Minibinder design against a pomegranate ADP-ribosyl cyclase

The target is an ADP-ribosyl cyclase/cyclic ADP-ribose hydrolase from Punica granatum, possibly a single domain of it. The site spans an N-terminal loop, several helices and a strand near the C-terminus.

Target sequence: MEVGSKNNLLYFFKSDVFLCFHREDTREGFTGYLRDALLKKHLKTSKDVQRSKDRPISEPIEEILKSRLSVVIFSENFASSESCLEELAMILECREALGLEVLPIFYKVKISELRHQVVGKTAEHLAAHDERHGGNSDKVARWRNAVKDLGGLSGYTRRPGVELDFTQDIVKEISEKLRWKNRMRRRTVQAFDLLRIKIVPESQERTTDHDEERDDAS

The starting binder has 67 residues, forming two helices and a strand: MSLSKSDLKTIGKLQKALMDIVDYVVDNPNLSLKERRKLRKEAIDIIRKLYGDEITIIVEPDEDEDQ

Here is the predicted structure of the unmutated complex.
């Protein structure tokens, strides 16, 4: 049984999960439930869930880079938001360049809408962005590629059914992926001990004296 | 604060290089002191490039000579 996980060292990460989602579609529903379930497992999420709907994403790349895993909740109106699309593109660029783990959740949308972009609200939103940005825009092309690439990743599709069971399955998978990453962290600690290196973080995010002892016991 | 695609590639190479050192050290517990000091220097350089002012690095003495 481990006592405290955070002690200060080897945290590349400020959070366990970065949540990328459309606020009006899912903030008060599915994304809120998922965040609560993750918190019950002592998994820290990105602070974007806590901010108002009008908050611009001021430093999304930093939050993405300092999260252990990114979860993208792609919902009906996700592609209507330029900030969501930009965030998604950044996540997938980090996946390609850094091996960032990405878990898509296709929430009440078909994967084919993302892959083909011909019909449905995703296609309509992307077409509107093309018109707004003058057609052949590199920015919109990058967003289209990000949406298509997300549709090619393994993930979860929301089907009709009990919301609780769907959320529990997702939390279980996130927990297992993070357990694997905890092993890599332990190897890093071991290597630094052997190399006589001690790393002290500049500061902690919160003043809680309860680290991750409950969730690291898994 | 904007990171270019080139910046992301640099970060990725640094992360991979650090993990390669970590794996090598863990998998080779009988490293000579000379090789251990070389790997320490390389690891510290990488850590500084990745984290800059977000961390303080402390190097403890090699009081127990590991060959």
């Amino acid at each position: 049984m481990e006592v405290g996980s955070k002690n200060n060292l080897l945290y590349f990460f400020k959070s366990d999960v970065f949540l990328c989602f459309h606020r009006e579609d899912t903030r008060e529903g599915f994304t809120g439930y998922l965040r609560d379930a993750l918190l019950k497992k002592h998994l820290k999420t990105s602070k974007d869930v806590q901010r108002s709907k009008d908050r611009p994403i001021s430093e999304p790349i930093e939050e993405i880079l300092k999260s252990r895993l990114s979860v993208v909740i792609f919902s009906e109106n996700f592609a209507s938001s330029e900030s969501c699309l930009e965030e998604l593109a950044m996540i997938l660029e980090c996946r390609e360049a850094l091996g960032l783990e990405v878990l898509p959740i296709f929430y009440k949308v078909k994967i084919s809408e993302l892959r083909h972009q011909v019909v449905g609200k995703t296609a309509e939103h992307l077409a509107a962005h093309d018109e707004r940005h003058g057609g052949n825009s590199d920015k919109v092309a990058r967003w289209r590629n990000a949406v298509k690439d997300l549709g090619g990743l393994s993930g979860y599709t929301r089907r009709p059914g009990v919301e609780l069971d769907f959320t529990q399955d997702i939390v279980k998978e996130i927990s297992e992926k993070l357990r694997w990453k905890n092993r890599m962290r332990r190897r890093t600690v071991q290597a630094f001990d052997l190399l006589r290196i001690k790393i002290v973080p500049e500061s902690q995010e919160r003043t809680t004296d309860h680290d991750e002892e409950r969730d690291d016991a898994s | 604060m904007s990171l270019s695609k080139s910046d992301l590639k640099t970060i990725g190479k640094l992360q991979k290089a650090l993990m390669d050192i970590v794996d090598y050290v863990v998998d080779n517990p009988n490293l000579s002191l000379k090789e251990r000091r070389k790997l320490r220097k390389e690891a510290i350089d990488i850590i500084r490039k990745l984290y800059g002012d977000e961390i303080t690095i402390i190097v403890e003495p090699d009081e127990d000579e590991d060959q």

All structures and binding effects here come from computer modelling rather than experiment. Substitutions are in the binder, and each variant is compared with the parent, the best design up to that point.

The first variant, p.Ile11Met with p.Glu60Leu, is predicted to boost binding. In the first helix, Met11 exchanges firm packing on target Leu98 for light contact with it and target Leu65. Leu60, in the loop after the strand, keeps the backbone hydrogen bond and packing with target Arg196. Binder Gln15 gains hydrogen bonds to the backbone of target Asn7 and Leu98, which may explain the improvement. Both substitutions enter the parent.

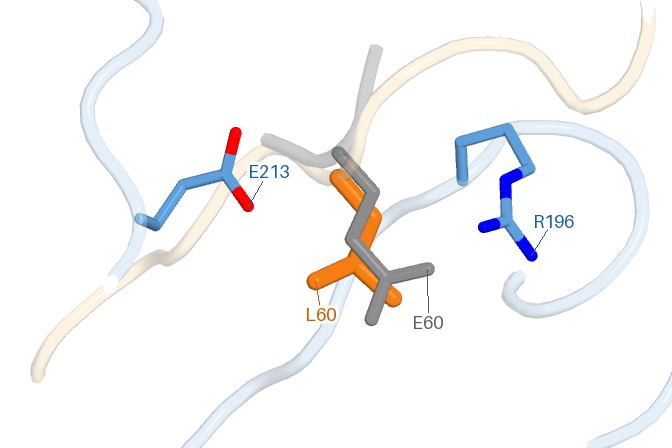
p.Glu60Leu near target Arg196 and Glu213, with the old binder laid onto the new pose, the old side chain gray, the new one orange and target residues blue. Here and below, any dashes link polar atoms that lie close in one sampled model; the description keeps to bonds found in a majority of the models.

With p.Met19Tyr and p.Arg40Tyr, predicted binding is weaker. Position 19 moves from target Lys6 and Leu9 to Leu10 and Met184. In the second helix, Tyr40 still packs on target Leu195 and Ile197 but lacks arginine's hydrogen bond to the Leu195 backbone, a plausible cost. The parent stays.

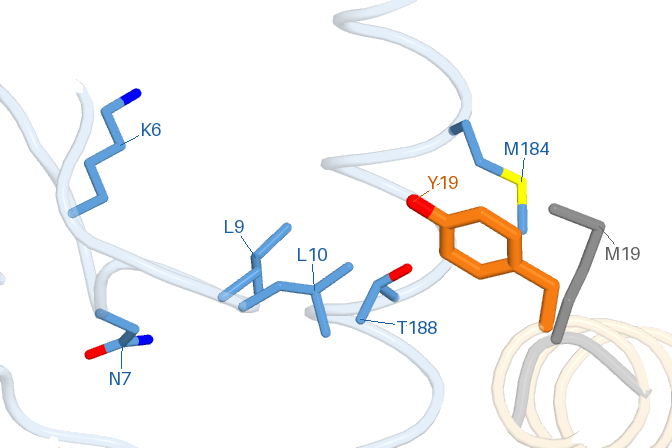
p.Met19Tyr among target Lys6, Leu9, Leu10 and Met184.

The pair p.Lys16Arg and p.Glu63Pro is predicted to be harmless, though it offers no gain and is not kept. Arg16 grazes target Ala97, where lysine had no steady partner. Pro63 gives up the tail's salt bridge to target Arg196, suggesting that this bridge is dispensable.

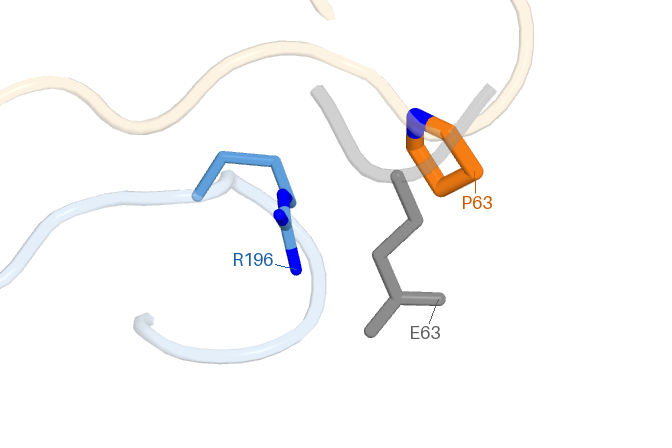
p.Glu63Pro beside target Arg196.

Combining p.Leu8Lys and p.Gln15Met is predicted to diminish binding sharply. Leu8 packed on target Glu93 and Cys94, and Gln15 bonded to the target backbone. Neither replacement holds a steady contact, and the pose shifts. The first helix seems to lose both a nonpolar anchor and a polar one.

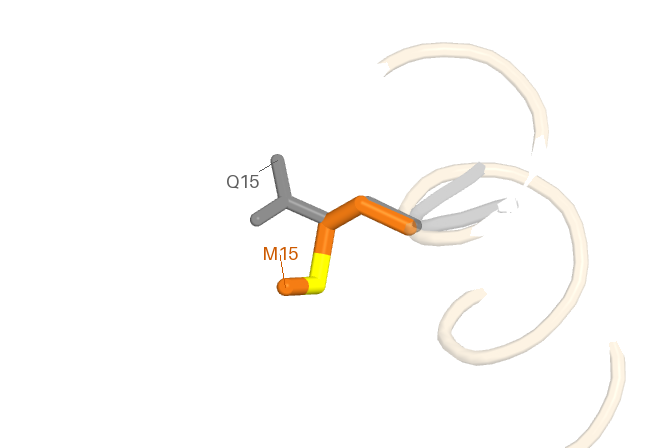
p.Gln15Met, with the old binder laid onto the new pose and no target residue close enough to draw.

When p.Leu8Lys comes with p.Asp53Glu, predicted binding is again much weaker. Loop position 53 only brushes target Glu202 either way. Lys8 trades leucine's packing for a faint touch on target Leu98, and Gln15 loses its hydrogen bonds. The charge at position 8 is the likelier culprit.

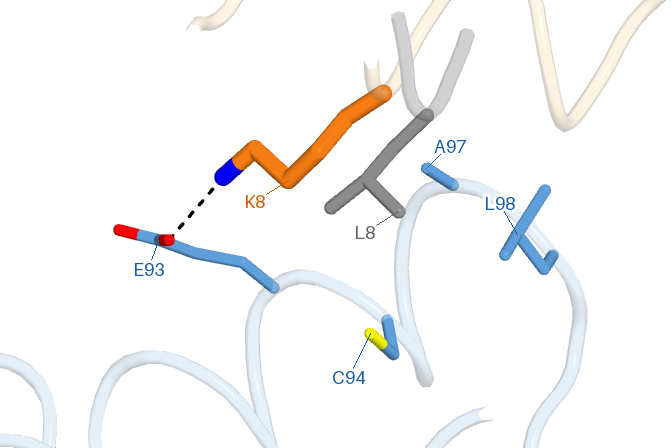
p.Leu8Lys beside target Glu93, Cys94, Ala97 and Leu98.

Together, p.Leu8Tyr and p.Pro61Arg are expected to reduce affinity greatly. Arg61 retains the backbone hydrogen bond to target Arg196. Tyr8 leaves target Glu93 and Cys94 for target Ile61, and binder Glu54 loses its salt bridge to target Lys66. The ring may not fit where leucine sits.

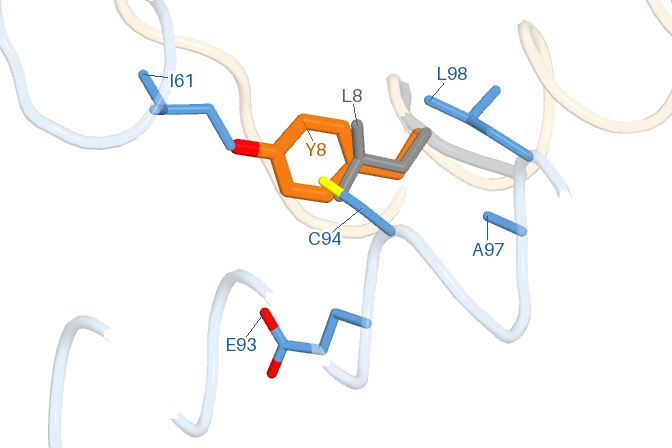
p.Leu8Tyr among target Ile61, Glu93, Cys94 and Leu98.

The variant with p.Gly12Glu and p.Pro61Leu is predicted to be very harmful. Gly12 lay lightly against target Ala97 and Leu98. Glu12 packs on Ala97, while binder Leu8 loses target Cys94 and Gln15 loses its hydrogen bonds, as though the added side chain props the helix away. Leu61 also drops the bond to target Arg196.

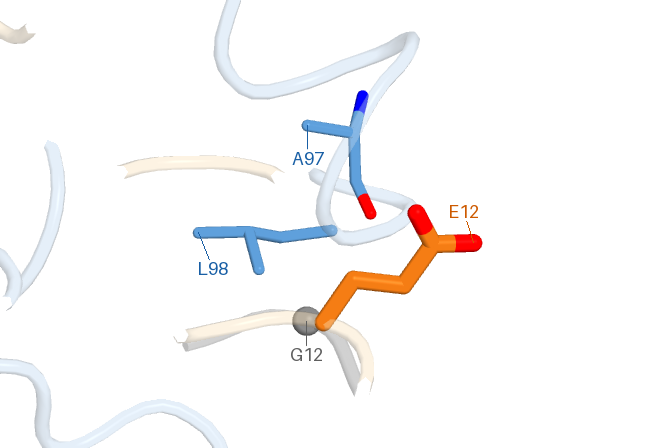
p.Gly12Glu facing target Ala97 and Leu98.

Introducing p.Met11Leu and p.Glu54Val is predicted to diminish binding. Leu11 turns from target Leu65 and Leu98 toward target Leu9 and Leu10. Val54 keeps the backbone bond to target Glu202 and packs on target Asn8, but loses the salt bridge to target Lys66. Relief from the like charge of target Glu62 apparently does not compensate.

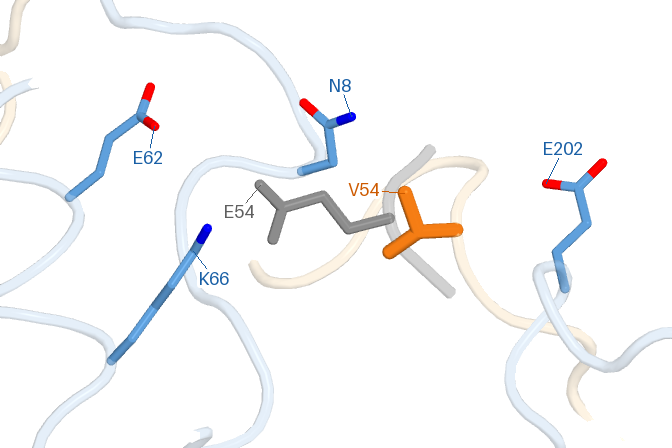
p.Glu54Val near target Asn8, Glu62, Lys66 and Glu202.

With p.Ile47Val and p.Val59His, predicted binding is essentially unchanged, and the parent stays. The shorter Val47, in the second helix, holds target Ile199 but no longer packs on target Phe192. Strand position 59 remains marginal, with histidine skimming target Arg196 and Ile197.

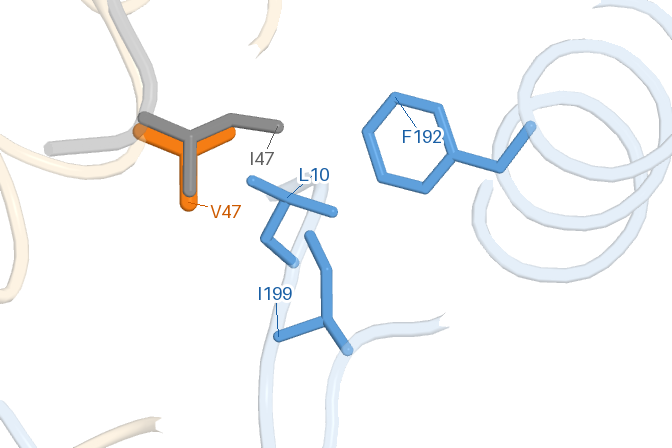
p.Ile47Val near target Leu10, Phe192 and Ile199.

Pairing p.Leu3Ser with p.Arg40Phe is expected to reduce affinity substantially. Near the binder's N-terminus, the small, polar Ser3 hardly reaches target Ile61, which leucine packed against. Phe40 keeps target Ile197 but loses both packing and hydrogen bonding with target Leu195. Either loss could matter.

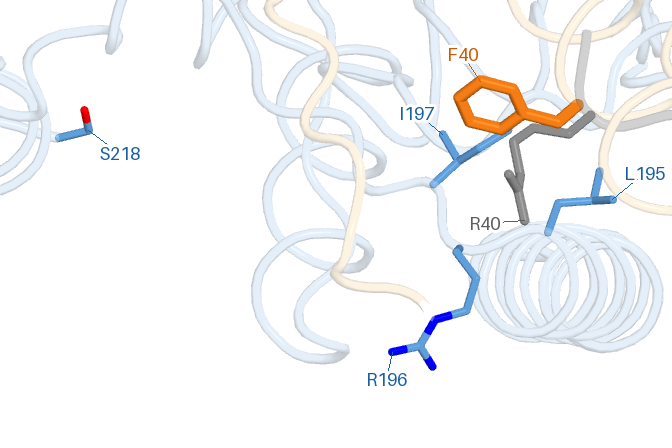
p.Arg40Phe beside target Leu195, Arg196 and Ile197.

Pairing p.Val26Glu with p.Asp62Glu is expected to enhance affinity. Late in the first helix, Val26 packed on target Arg187, Gln190 and Ala191. Glu26 packs on Arg187 and forms a salt bridge with it, while binder Asp27 loses its own. Binder Arg36 and Leu39 gain packing on target Leu195. Position 62 only grazes target Arg196 before and after, so Glu26 is the more plausible contributor. This variant becomes the parent.

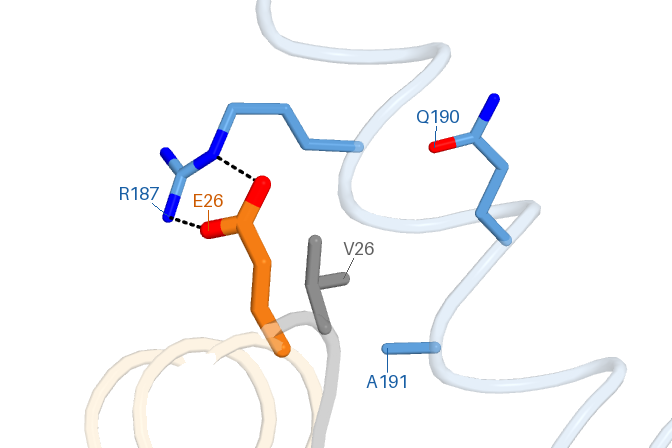
p.Val26Glu beside target Arg187, Gln190 and Ala191.

The substitutions p.Leu8Ile and p.Tyr51Glu are predicted to be harmful together. Ile8 keeps target Cys94 but exchanges target Glu93 for Leu98. At the end of the second helix, Glu51 keeps target Leu10 and bonds to the backbone of target Tyr11, but loses tyrosine's packing on target Phe12. That aromatic contact may be worth more than the new bond.

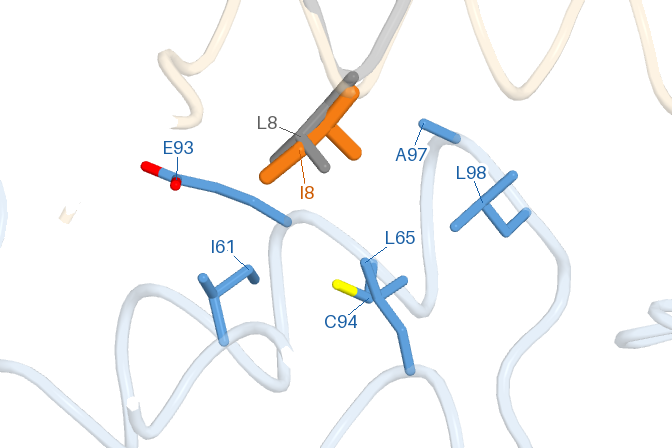
p.Leu8Ile among target Glu93, Cys94, Ala97 and Leu98.

For p.Gly12Val with p.Tyr51Ile, predicted binding is far weaker. The complex cannot be modelled reliably, so the new contacts are unknown. Valine might crowd target Ala97 and Leu98, and isoleucine might poorly replace the ring against target Leu10 and Phe12.

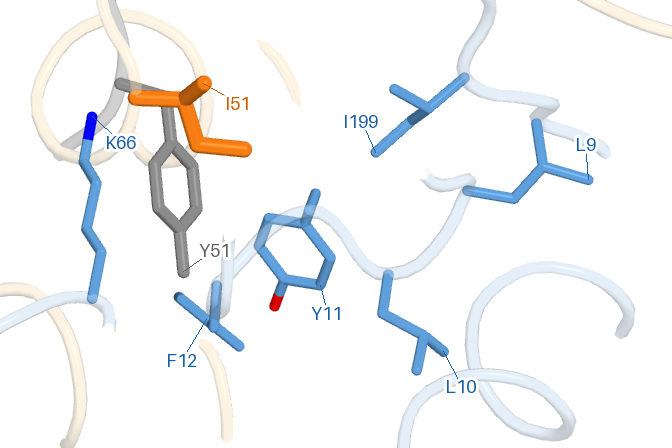
p.Tyr51Ile near target Leu10, Tyr11 and Phe12.

A variant carrying p.Leu8Ser and p.Arg36Gln is predicted to diminish binding markedly. Ser8 loses leucine's packing and merely brushes target Ala97 and Leu98, while Gln15 loses its bond to target Leu98. In the second helix, Gln36 skims target Leu194 and Leu195, where arginine packed on Leu195. Both replacements seem too short to fill the space.

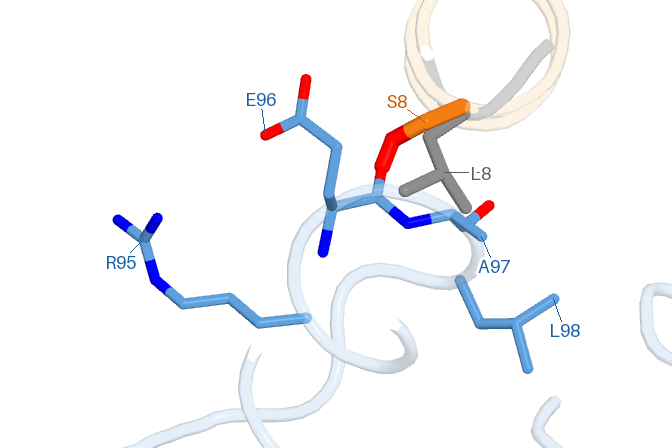
p.Leu8Ser near target Ala97 and Leu98, with the old binder laid onto the new pose.

With p.Gln15Arg and p.Asp23Leu, predicted binding is weaker. Arg15 packs on target Leu98 without glutamine's hydrogen bond to its backbone. Leu23, further along the first helix, cannot make aspartate's salt bridge to target Arg187. Loose contact seems a poor exchange for these polar pairings.

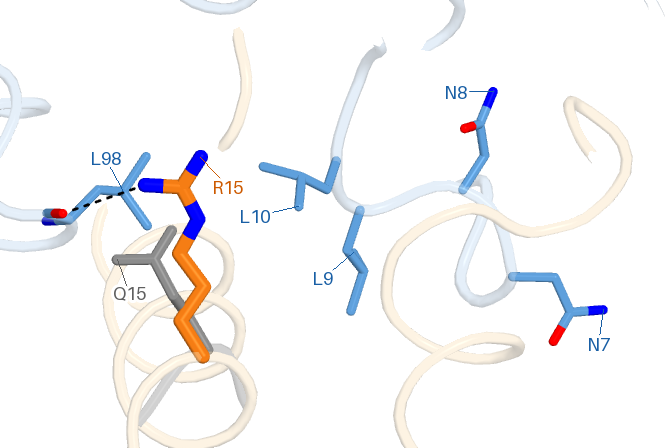
p.Gln15Arg near target Asn7, Leu9 and Leu98.

Joining p.Arg40Phe to p.Val59Trp is predicted to be severely harmful. No trustworthy pose emerges, so contacts cannot explain the result. Phenylalanine cannot supply arginine's hydrogen bond to target Leu195, though the bulky tryptophan, replacing a valine that grazed target Arg196, may also contribute.

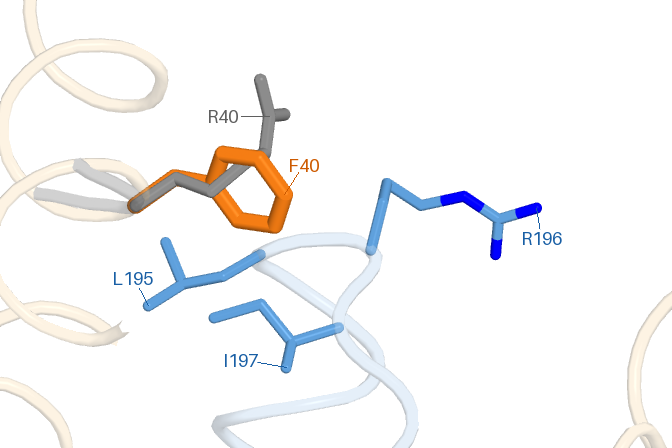
p.Arg40Phe near target Leu195, Arg196 and Ile197, with the variant laid onto the parent's pose.

The combination of p.Lys9Phe and p.Glu26Asp is expected to reduce affinity strongly. Asp26 preserves the packing and salt bridge with target Arg187. Lys9 only touched target Ala97, whereas Phe9 packs on target Ile61 and Cys94. Binder Leu3 loses target Ile61 and Gln15 loses its hydrogen bond, so the ring may be displacing existing contacts.

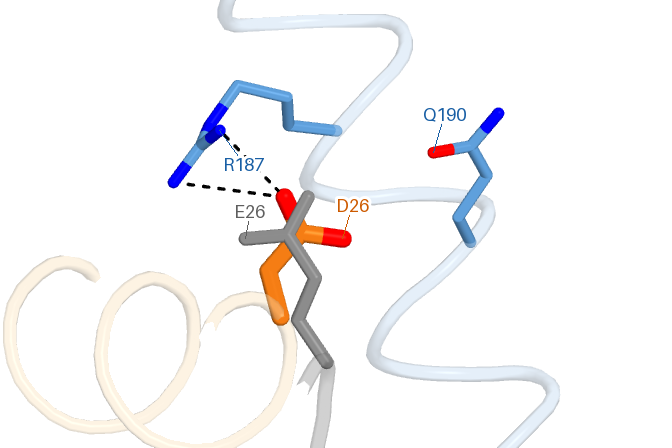
p.Glu26Asp beside target Arg187 and Gln190.

The best design carries p.Ile11Met, p.Val26Glu, p.Glu60Leu and p.Asp62Glu. Its interface is modelled with confidence, and its predicted binding is much stronger than that of the starting binder.

Final sequence: MSLSKSDLKTMGKLQKALMDIVDYVEDNPNLSLKERRKLRKEAIDIIRKLYGDEITIIVLPEEDEDQ

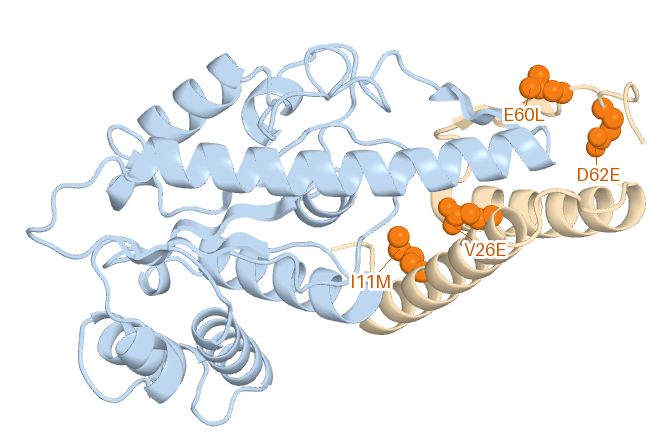
The final complex, with the target pale blue, the binder pale orange and side chains that differ from the start as orange spheres.

Because substitutions come in pairs, preferences at single positions are inferences. In the first helix, the predictions favor leucine at position 8 against target Glu93 and Cys94, methionine at 11 against target Leu98, glycine at 12, and glutamine at 15 bonding to the target backbone. Acidic side chains at 23 and 26 suit target Arg187. In the second helix, they favor Arg36 and Arg40 against target Leu195, and Tyr51 on target Leu10 and Phe12.

The best design also packs binder Leu3 on target Ile61, and Leu18, Val22, Val25, Ile44 and Ile47 on the nonpolar surface from target Ala191 to Ile199. Its strand and flanking loops pair backbone to backbone with target Arg196 through Glu202, while binder Glu54 bridges to target Lys66. Positions 16, 47 and 63 appear to tolerate the changes tried. The predictions argue against replacing Leu8 or Gln15, adding bulk at 9 or 12, putting an aromatic ring at 40, or removing the one at 51.